# Changes to a minibinder against a GntR family regulator

The target is a GntR family transcriptional regulator from Bacillota.

Target sequence: MGRLRPIELNSYKPLRELVFDAIREAIIDGTLEPGERLMEAQLAEDLGVSRTPVREAIRQLELAGFVVMIPRRGAYVADISLKDVADVFEIRGALEALAASLAAERASDEEIEQLERLLAEIAKSVEEKDVDLLVELDTRFHDLLYKASRNERLGQILSTLREQIQRFRTQTLSNPARMRIALEEHRRLVEALAARDAEAAARFAAQHIESAENSLMELCFERQGRGGSRQAGREEGNDSSR

Starting binder sequence: GFAEQLAMYEEIIADLEARIQAVDDAGDDGDDAAAERASLNEQLLEAWYGYYSVKRAERRAYRESPEFRERIKNR

Predicted complex (target, then binder):
């Protein structure tokens, strides 16, 4: 008998994964606030499920970094600090640069064509000011880039890091000026990929992540309420597309 | 050539972007304005697809060129 079991394929999502996704989305969109205690009974009632899948989902959310368990006090929504955000972006900068350099060498011509088609769709969504579509297209762009790197473990790590700052993406991508800057950053990156220039691709990816971090930090400073006299001409916070 | 075709698409894209901005600046929220904006945005998408189609053709032509063959031979 082998030491490994055969892979079993499922054609549906288990209930615990549905509950996990629902709670994660609530944390990401701010319905469940950072530092808030998660009440299993209330969540079960709200979602229309028993407590068991909620408890399992909370355990998985802790493993994914969305929840912190405090002994004898319970589960709390993780409270990500500006220091934590900066740490995530520092890691992202290095790993996105690696993914881009690998994609420059390894992407098929068809994958580069798909990236170019995504750039066109992003350009349209920027002109439409369709933030939800822009966020979706940005996610598809980066996932395709990670796939084109031919390093599946790197793609998994990058996706996990993106999820840790996901709740800010809609807010940061709602700034029209930043949408256009991010689109141009994506164009330069794809141009480097098409030219098979790994060093340029790495540099442009790192610069794009730095730009995204600056936009997020600007949004965070504005939310701390230090711009009272400047609010007469209200503008959205700046962010770059991802 | 390719450069002329790319410049043509750049001009088309700039014109479409300006026309979309003009519709937005007019501030008309009626059905006719919404339909015009949607049509302009679809034309913008098609123009970008055309731009990148030319870019791909340019890359293919370069990879089949004698200059590229010389570089591969001397690598």
């Amino acid at each position: 008998m082998g030491r490994l079991r055969p892979i079993e394929l499922n054609s549906y999502k288990p209930l615990r994964e549905l509950v996990f996704d629902a709670i994660r989305e609530a944390i990401i969109d701010g319905t469940l606030e950072p530092g808030e205690r998660l009440m299993e009974a209330q969540l079960a009632e709200d979602l229309g499920v028993s407590r068991t899948p909620v408890r399992e989902a909370i355990r998985q959310l802790e493993l994914a970094g969305f929840v912190v368990m405090i002994p004898r006090r319970g589960a709390y929504v993780a409270d990500i600090s500006l220091k934590d955000v900066a740490d995530v972006f520092e890691i992202r900068g290095a790993l996105e640069a690696l993914a881009a350099s690998l994609a420059a060498e390894r992407a098929s011509d068809e994958e580069i064509e798909q990236l170019e088609r995504l750039l066109a769709e992003i350009a349209k969504s920027v002109e439409e000011k369709d933030v939800d579509l822009l966020v979706e297209l940005d996610t598809r762009f980066h996932d395709l880039l990670y796939k084109a790197s031919r390093n599946e473990r790197l793609g998994q790590i990058l996706s996990t890091l993106r999820e840790q700052i996901q709740r800010f993406r809609t807010q940061t991508l709602s700034n029209p000026a930043r949408m256009r800057i991010a689109l141009e950053e994506h164009r330069r990156l794809v141009e480097a990929l098409a030219a098979r220039d790994a060093e340029a691709a790495a540099r442009f990816a790192a610069q794009h992540i730095e730009s995204a971090e600056n936009s997020l930090m600007e949004l965070c400073f504005e939310r701390q309420g230090r711009g009272g006299s400047r609010q007469a001409g209200r503008e959205e916070g700046n962010d770059s597309s991802r | 050539g390719f450069a002329e075709q790319l410049a043509m698409y750049e001009e088309i894209i700039a014109d479409l972007e300006a026309r979309i901005q003009a519709v937005d600046d007019a501030g008309d929220d009626g059905d006719d304005a919404a339909a015009e904006r949607a049509s302009l945005n679809e034309q913008l998408l098609e123009a970008w697809y055309g731009y990148y189609s030319v870019k791909r053709a340019e890359r293919r032509a370069y990879r089949e060129s004698p200059e590229f063959r010389e570089r591969i031979k001397n690598r």

Every structure and binding effect described here is predicted by computation rather than measured.

## 1. p.Leu45Trp/p.Tyr52Gln

In the binder's second helix, Leu45 rests against target Ala120, Glu121 and Lys124, and Tyr52 against target Glu116 and Leu119. Changing both is predicted to diminish binding greatly. No reliable pose emerges. Tryptophan may be too bulky and glutamine a poor substitute for a ring, but their effects cannot be separated.

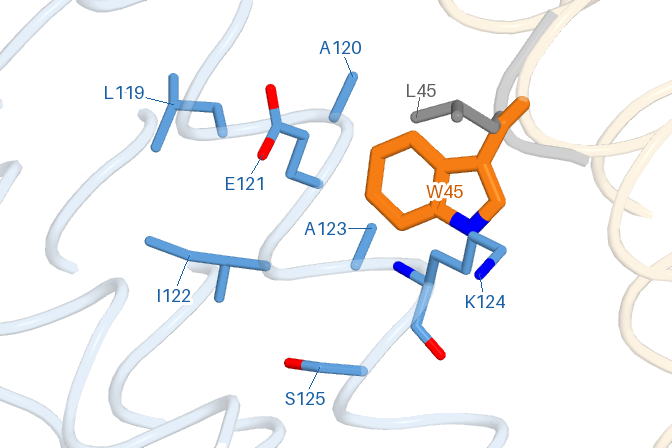
p.Leu45Trp overlaid on the earlier pose near target Ala120, Glu121 and Lys124, with the old side chain gray, the new orange and target residues blue. The close-ups each come from a single predicted structure, whose polar contacts are dashed; some don't hold up in repeat predictions, and the text doesn't count them.

## 2. p.Glu42Arg/p.Tyr52Leu

Binder Glu42 forms a salt bridge with target Lys124, while Tyr52 covers target Glu116 and Leu119. This design is a much poorer predicted binder, with no dependable placement. Charge reversal beside the lysine, loss of the ring, or both could be responsible.

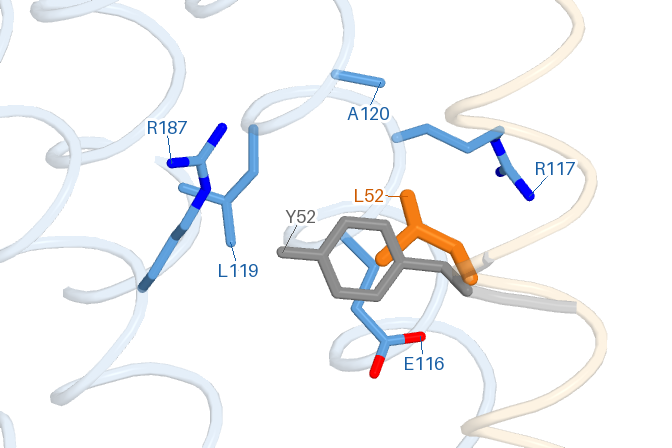
p.Tyr52Leu overlaid on the earlier pose, with target Glu116, Leu119 and Arg187.

## 3. p.Gly1Ser/p.Ser53Ala

Neither binder Gly1, at the N-terminus, nor Ser53, in helix 2, contacts the target consistently. The pair gives a predicted gain and becomes the current lead. The new residues make no lasting contacts either, leaving the gain unexplained, although alanine may stabilize the helix.

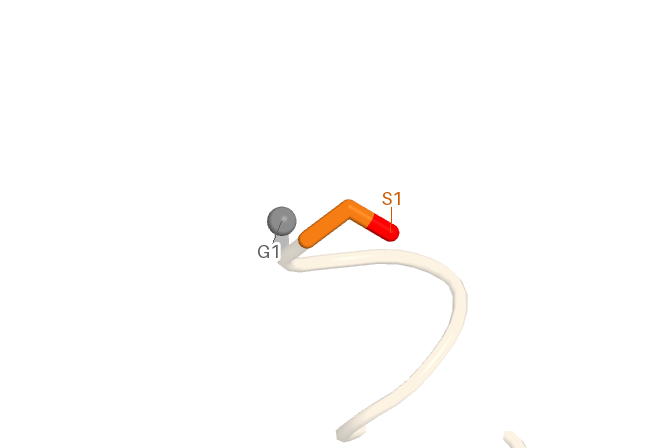
p.Gly1Ser, with no target residue near enough to draw.

## 4. p.Leu44Glu/p.Tyr52Phe

Binder Leu44, in helix 2, leans on target Glu127, and Tyr52 on target Glu116 and Leu119. By the model, this design is far less likely to bind, and its pose is uncertain. Glu44 may repel target Glu127, and the tyrosine hydroxyl may also be missed.

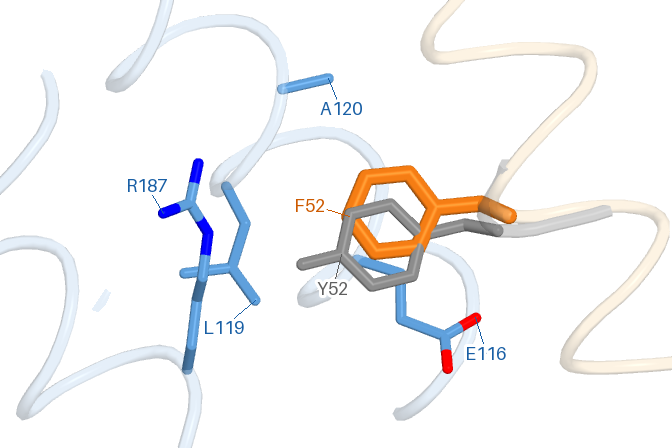
p.Tyr52Phe overlaid on the earlier pose, with target Glu116, Leu119 and Arg187.

## 5. p.Asn41Leu/p.Arg69Lys

Binder Asn41, in helix 2, meets target Lys124 and Glu128; Arg69, in helix 3, has no regular partner. These changes are predicted to boost binding greatly and join those of design 3 in the current lead.

Leu41 additionally reaches target Glu127, and binder Arg37 gains a hydrogen bond to the target's Glu128 backbone. Leucine plausibly suits the nonpolar stems of these charged residues. Lys69 makes no persistent contact, but neither change is tested alone.

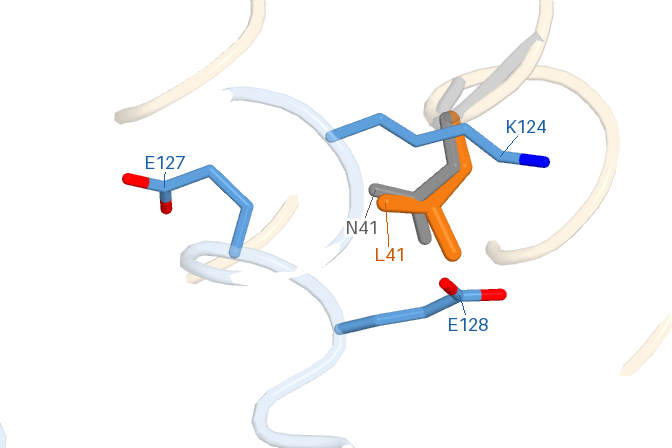
p.Asn41Leu beside target Lys124, Glu127 and Glu128.

## 6. p.Leu45Lys/p.Tyr49Phe

Binder Leu45 lies over target Ala120, Glu121 and Lys124, and Tyr49, one turn along, over target Arg117 and Ala120. The result is a large predicted loss. Phe49 keeps its contacts, whereas Lys45 loses target Glu121 and brings positive charge near target Lys124, suggesting repulsion.

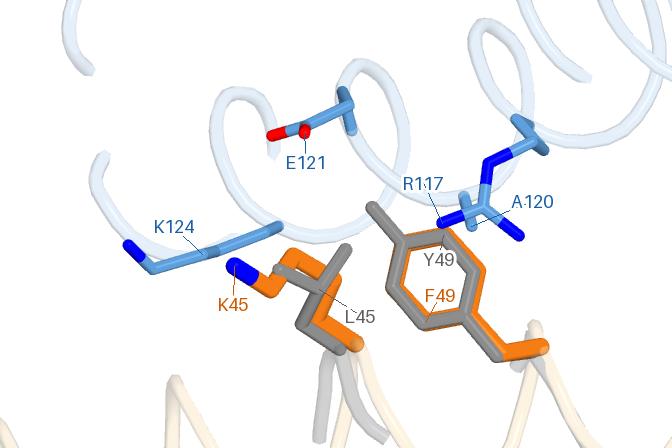
p.Leu45Lys/p.Tyr49Phe with target Arg117, Ala120, Glu121 and Lys124.

## 7. p.Leu44Gln/p.Tyr49Phe

Binder Leu44 contacts target Glu127, while Tyr49 contacts target Arg117 and Ala120. Predicted binding is greatly diminished. Phe49 again retains its partners, but Gln44 only grazes target Ala123, Lys124 and Glu127, and binder Arg37 loses its bond to target Glu128. As in design 4, position 44 may be ill suited to a polar residue.

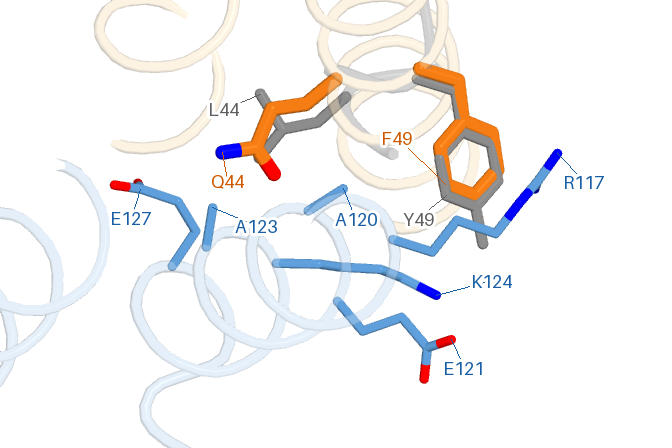
p.Leu44Gln/p.Tyr49Phe with target Arg117, Ala120, Lys124 and Glu127.

## 8. p.Leu41Val/p.Arg63Lys

Binder Leu41 spans target Lys124, Glu127 and Glu128. Farther along helix 2, Arg63 pairs with target Asp109 and hydrogen-bonds to the target's Ala194 backbone, near like-charged target Arg196. The design is a poorer predicted binder.

Val41 keeps the same neighbors, and Lys63 keeps the salt bridge but not the backbone bond. Binder Tyr49 gains a hydrogen bond to target Glu121, but binder Glu17, Arg37 and Trp48 lose contacts. The shorter valine may seat the helix less well.

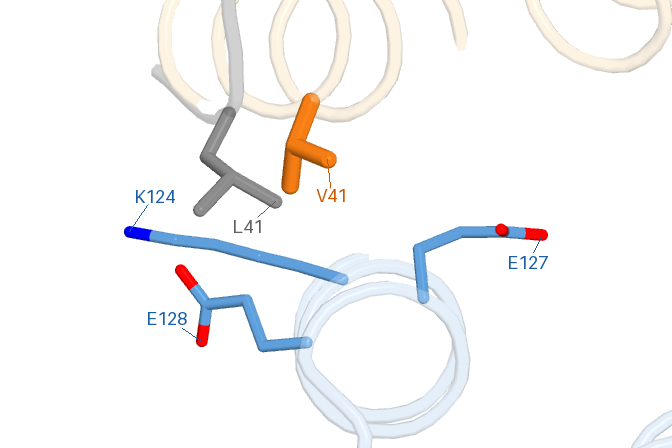
p.Leu41Val beside target Lys124, Glu127 and Glu128.

## 9. p.Glu42Val/p.Arg59His

In helix 2, binder Glu42 pairs with target Lys124, while Arg59 pairs with target Glu116 and touches target Ala194. The model finds this design less likely to bind. His59 still meets Ala194, but both salt bridges disappear, probably outweighing new contacts from binder Phe68 and Arg71 around target Arg196.

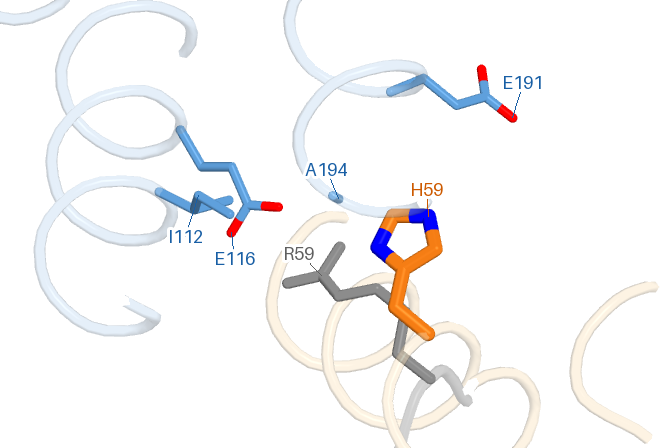
p.Arg59His with target Ile112, Glu116, Glu191 and Ala194.

## 10. p.Tyr49Glu/p.Arg63Asn

Binder Tyr49 covers target Arg117 and Ala120, and Arg63 binds target Asp109 and the Ala194 backbone. Predicted binding is essentially unchanged, so the current lead stays. Glu49 merely brushes target Ala120 and Asn63 has no stable contact, suggesting that both original side chains are dispensable.

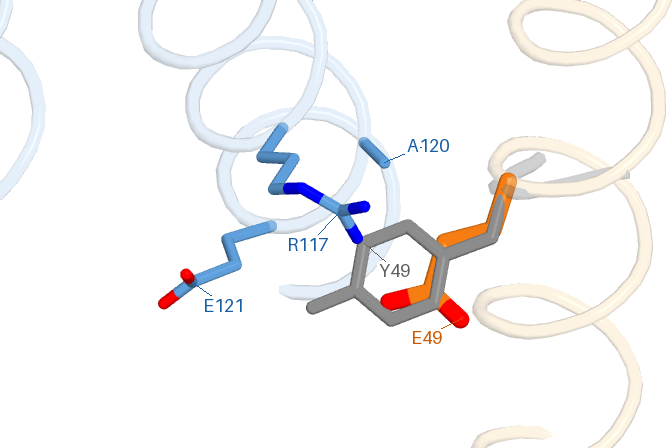
p.Tyr49Glu near target Arg117, Ala120 and Glu121.

## 11. p.Glu17Val/p.Leu45Ile

Binder Glu17, in helix 1, touches target Glu127 despite their shared charge; Leu45 contacts target Ala120, Glu121 and Lys124. There is no clear predicted gain or loss, and neither change is kept. Both replacements preserve the packing, and binder Ile20 settles against target Glu127. Isoleucine seems an adequate match for leucine, while removing the like charge brings no evident benefit.

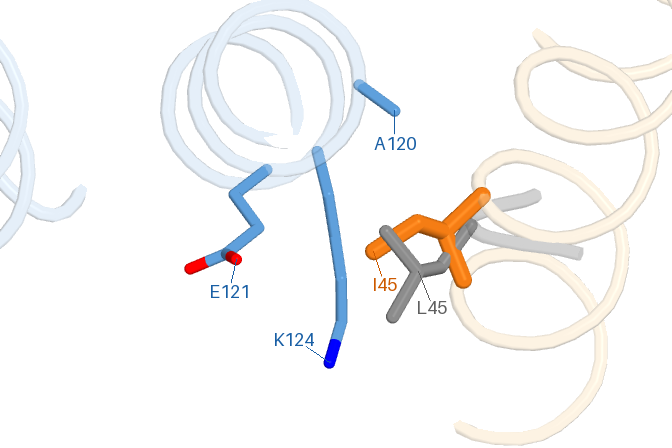
p.Leu45Ile against target Ala120, Glu121 and Lys124.

## 12. p.Trp48Asp/p.Tyr49Gln

Midway along helix 2, binder Trp48 covers target Ala120, Ala123 and Arg187, with Tyr49 against target Arg117 and Ala120. Replacing both brings a large predicted loss. Asp48 forms a salt bridge with target Arg187 but loses Ala123, and Gln49 scarcely reaches Ala120. Since design 10 tolerates losing Tyr49, the missing tryptophan surface is the likelier cause.

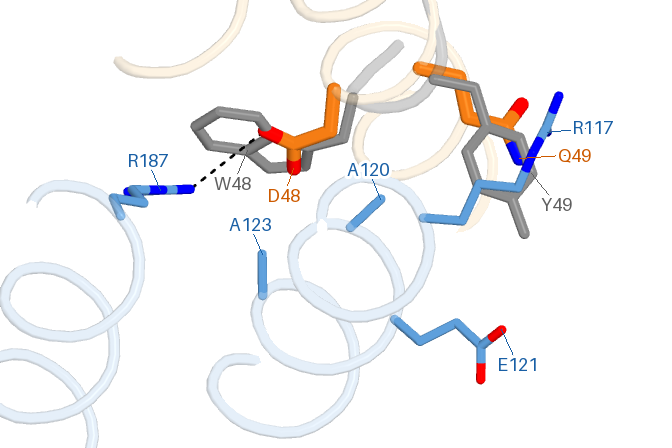
p.Trp48Asp/p.Tyr49Gln with target Arg117, Ala120, Ala123 and Arg187.

## 13. p.Ile20Tyr/p.Lys55His

Binder Ile20, in helix 1, and Lys55, in helix 2, lightly touch target Glu127 and Glu191, respectively. The changes are predicted to diminish binding. Tyr20 lies against target Glu127 and Glu128, while His55 loses contact. Binder Arg37 and Glu42 lose their bonds to target Glu128 and Lys124, perhaps displaced by the larger ring.

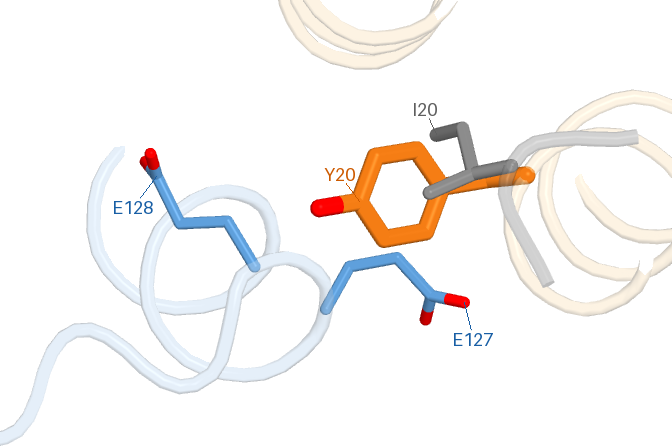
p.Ile20Tyr beside target Glu127 and Glu128.

## 14. p.Arg59Gln/p.Arg63Leu

Binder Arg59 and Arg63 form salt bridges with target Glu116 and Asp109, respectively, and both contact target Ala194. This is a far poorer predicted binder. Gln59 touches target Ala194 and Ala195, and Leu63 target Arg196, but both bridges vanish, and new contacts elsewhere fail to compensate. Designs 9 and 10 suggest Arg59 matters more.

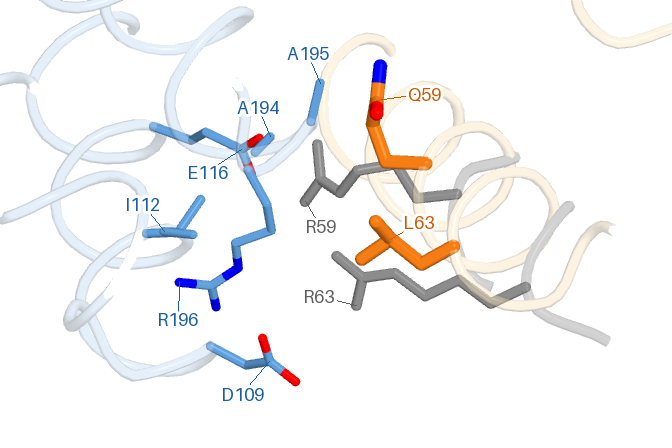
p.Arg59Gln/p.Arg63Leu with target Asp109, Glu116, Ala194 and Arg196.

## 15. p.Tyr52Phe/p.Arg56Tyr

In the current lead, Tyr52 covers target Glu116 and Leu119 and hydrogen-bonds to target Arg187. One turn along, binder Arg56 bridges target Glu113 and Glu116. The design is much less likely to bind, by the model. Phe52 keeps its packing and Tyr56 touches target Glu113, but the hydrogen bond and salt bridges are gone, as is binder Arg37's backbone bond. Packing alone appears insufficient here.

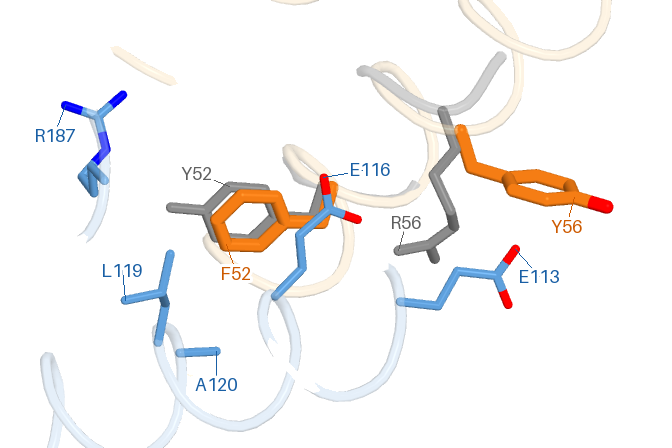
p.Tyr52Phe/p.Arg56Tyr with target Glu113, Glu116, Leu119 and Arg187.

## 16. p.Leu45Ile/p.Arg56Ile

Binder Leu45 sits on target Ala120, Glu121 and Lys124, while Arg56 pairs with target Glu113 and Glu116. The predicted loss is large, and no convincing pose remains. Because design 11 tolerates Ile45, removing the positive charge at 56 is the more probable cause.

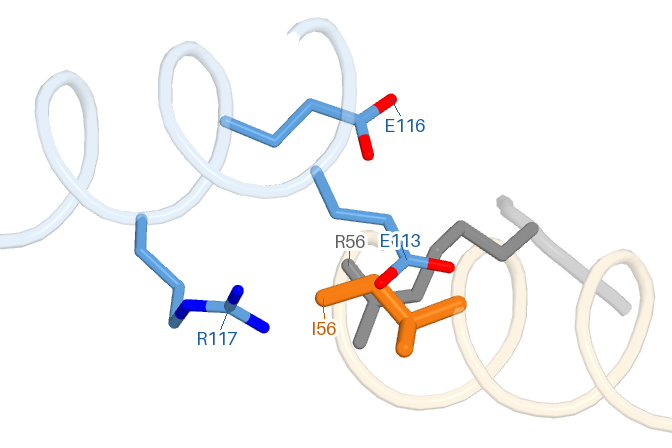
p.Arg56Ile with target Glu113, Glu116 and Arg117.

## What the predictions favor

Design 5, carrying p.Gly1Ser/p.Asn41Leu/p.Ser53Ala/p.Arg69Lys, is the best overall. It is a far better predicted binder than the start and has a confidently modelled interface.

Final binder sequence: SFAEQLAMYEEIIADLEARIQAVDDAGDDGDDAAAERASLLEQLLEAWYGYYAVKRAERRAYRESPEFKERIKNR

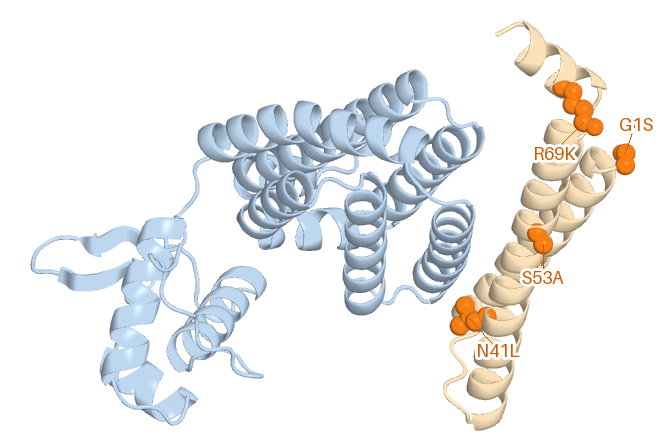
The final complex, with the target pale blue, the binder pale orange and changed side chains as orange spheres.

Binder helix 2 carries most of the interface. Although every design changes two residues, making individual preferences inferences, the predictions favor leucine at 41 and 44 near target Glu127, leucine or isoleucine at 45, and tryptophan at 48 over target Ala120 and Ala123. They also favor tyrosine at 52, with its hydroxyl reaching target Arg187, and arginines at 56 and 59 facing target Glu113 and Glu116. Binder Arg37's backbone bond and Glu42's salt bridge appear worth preserving, while positions 17, 49 and 63 tolerate some change.

The predictions disfavor polar residues at 44, lysine or tryptophan at 45, a large ring at 20, and any trade of Trp48, Tyr52 or the salt bridges of Arg56 and Arg59 for smaller or merely nonpolar contacts.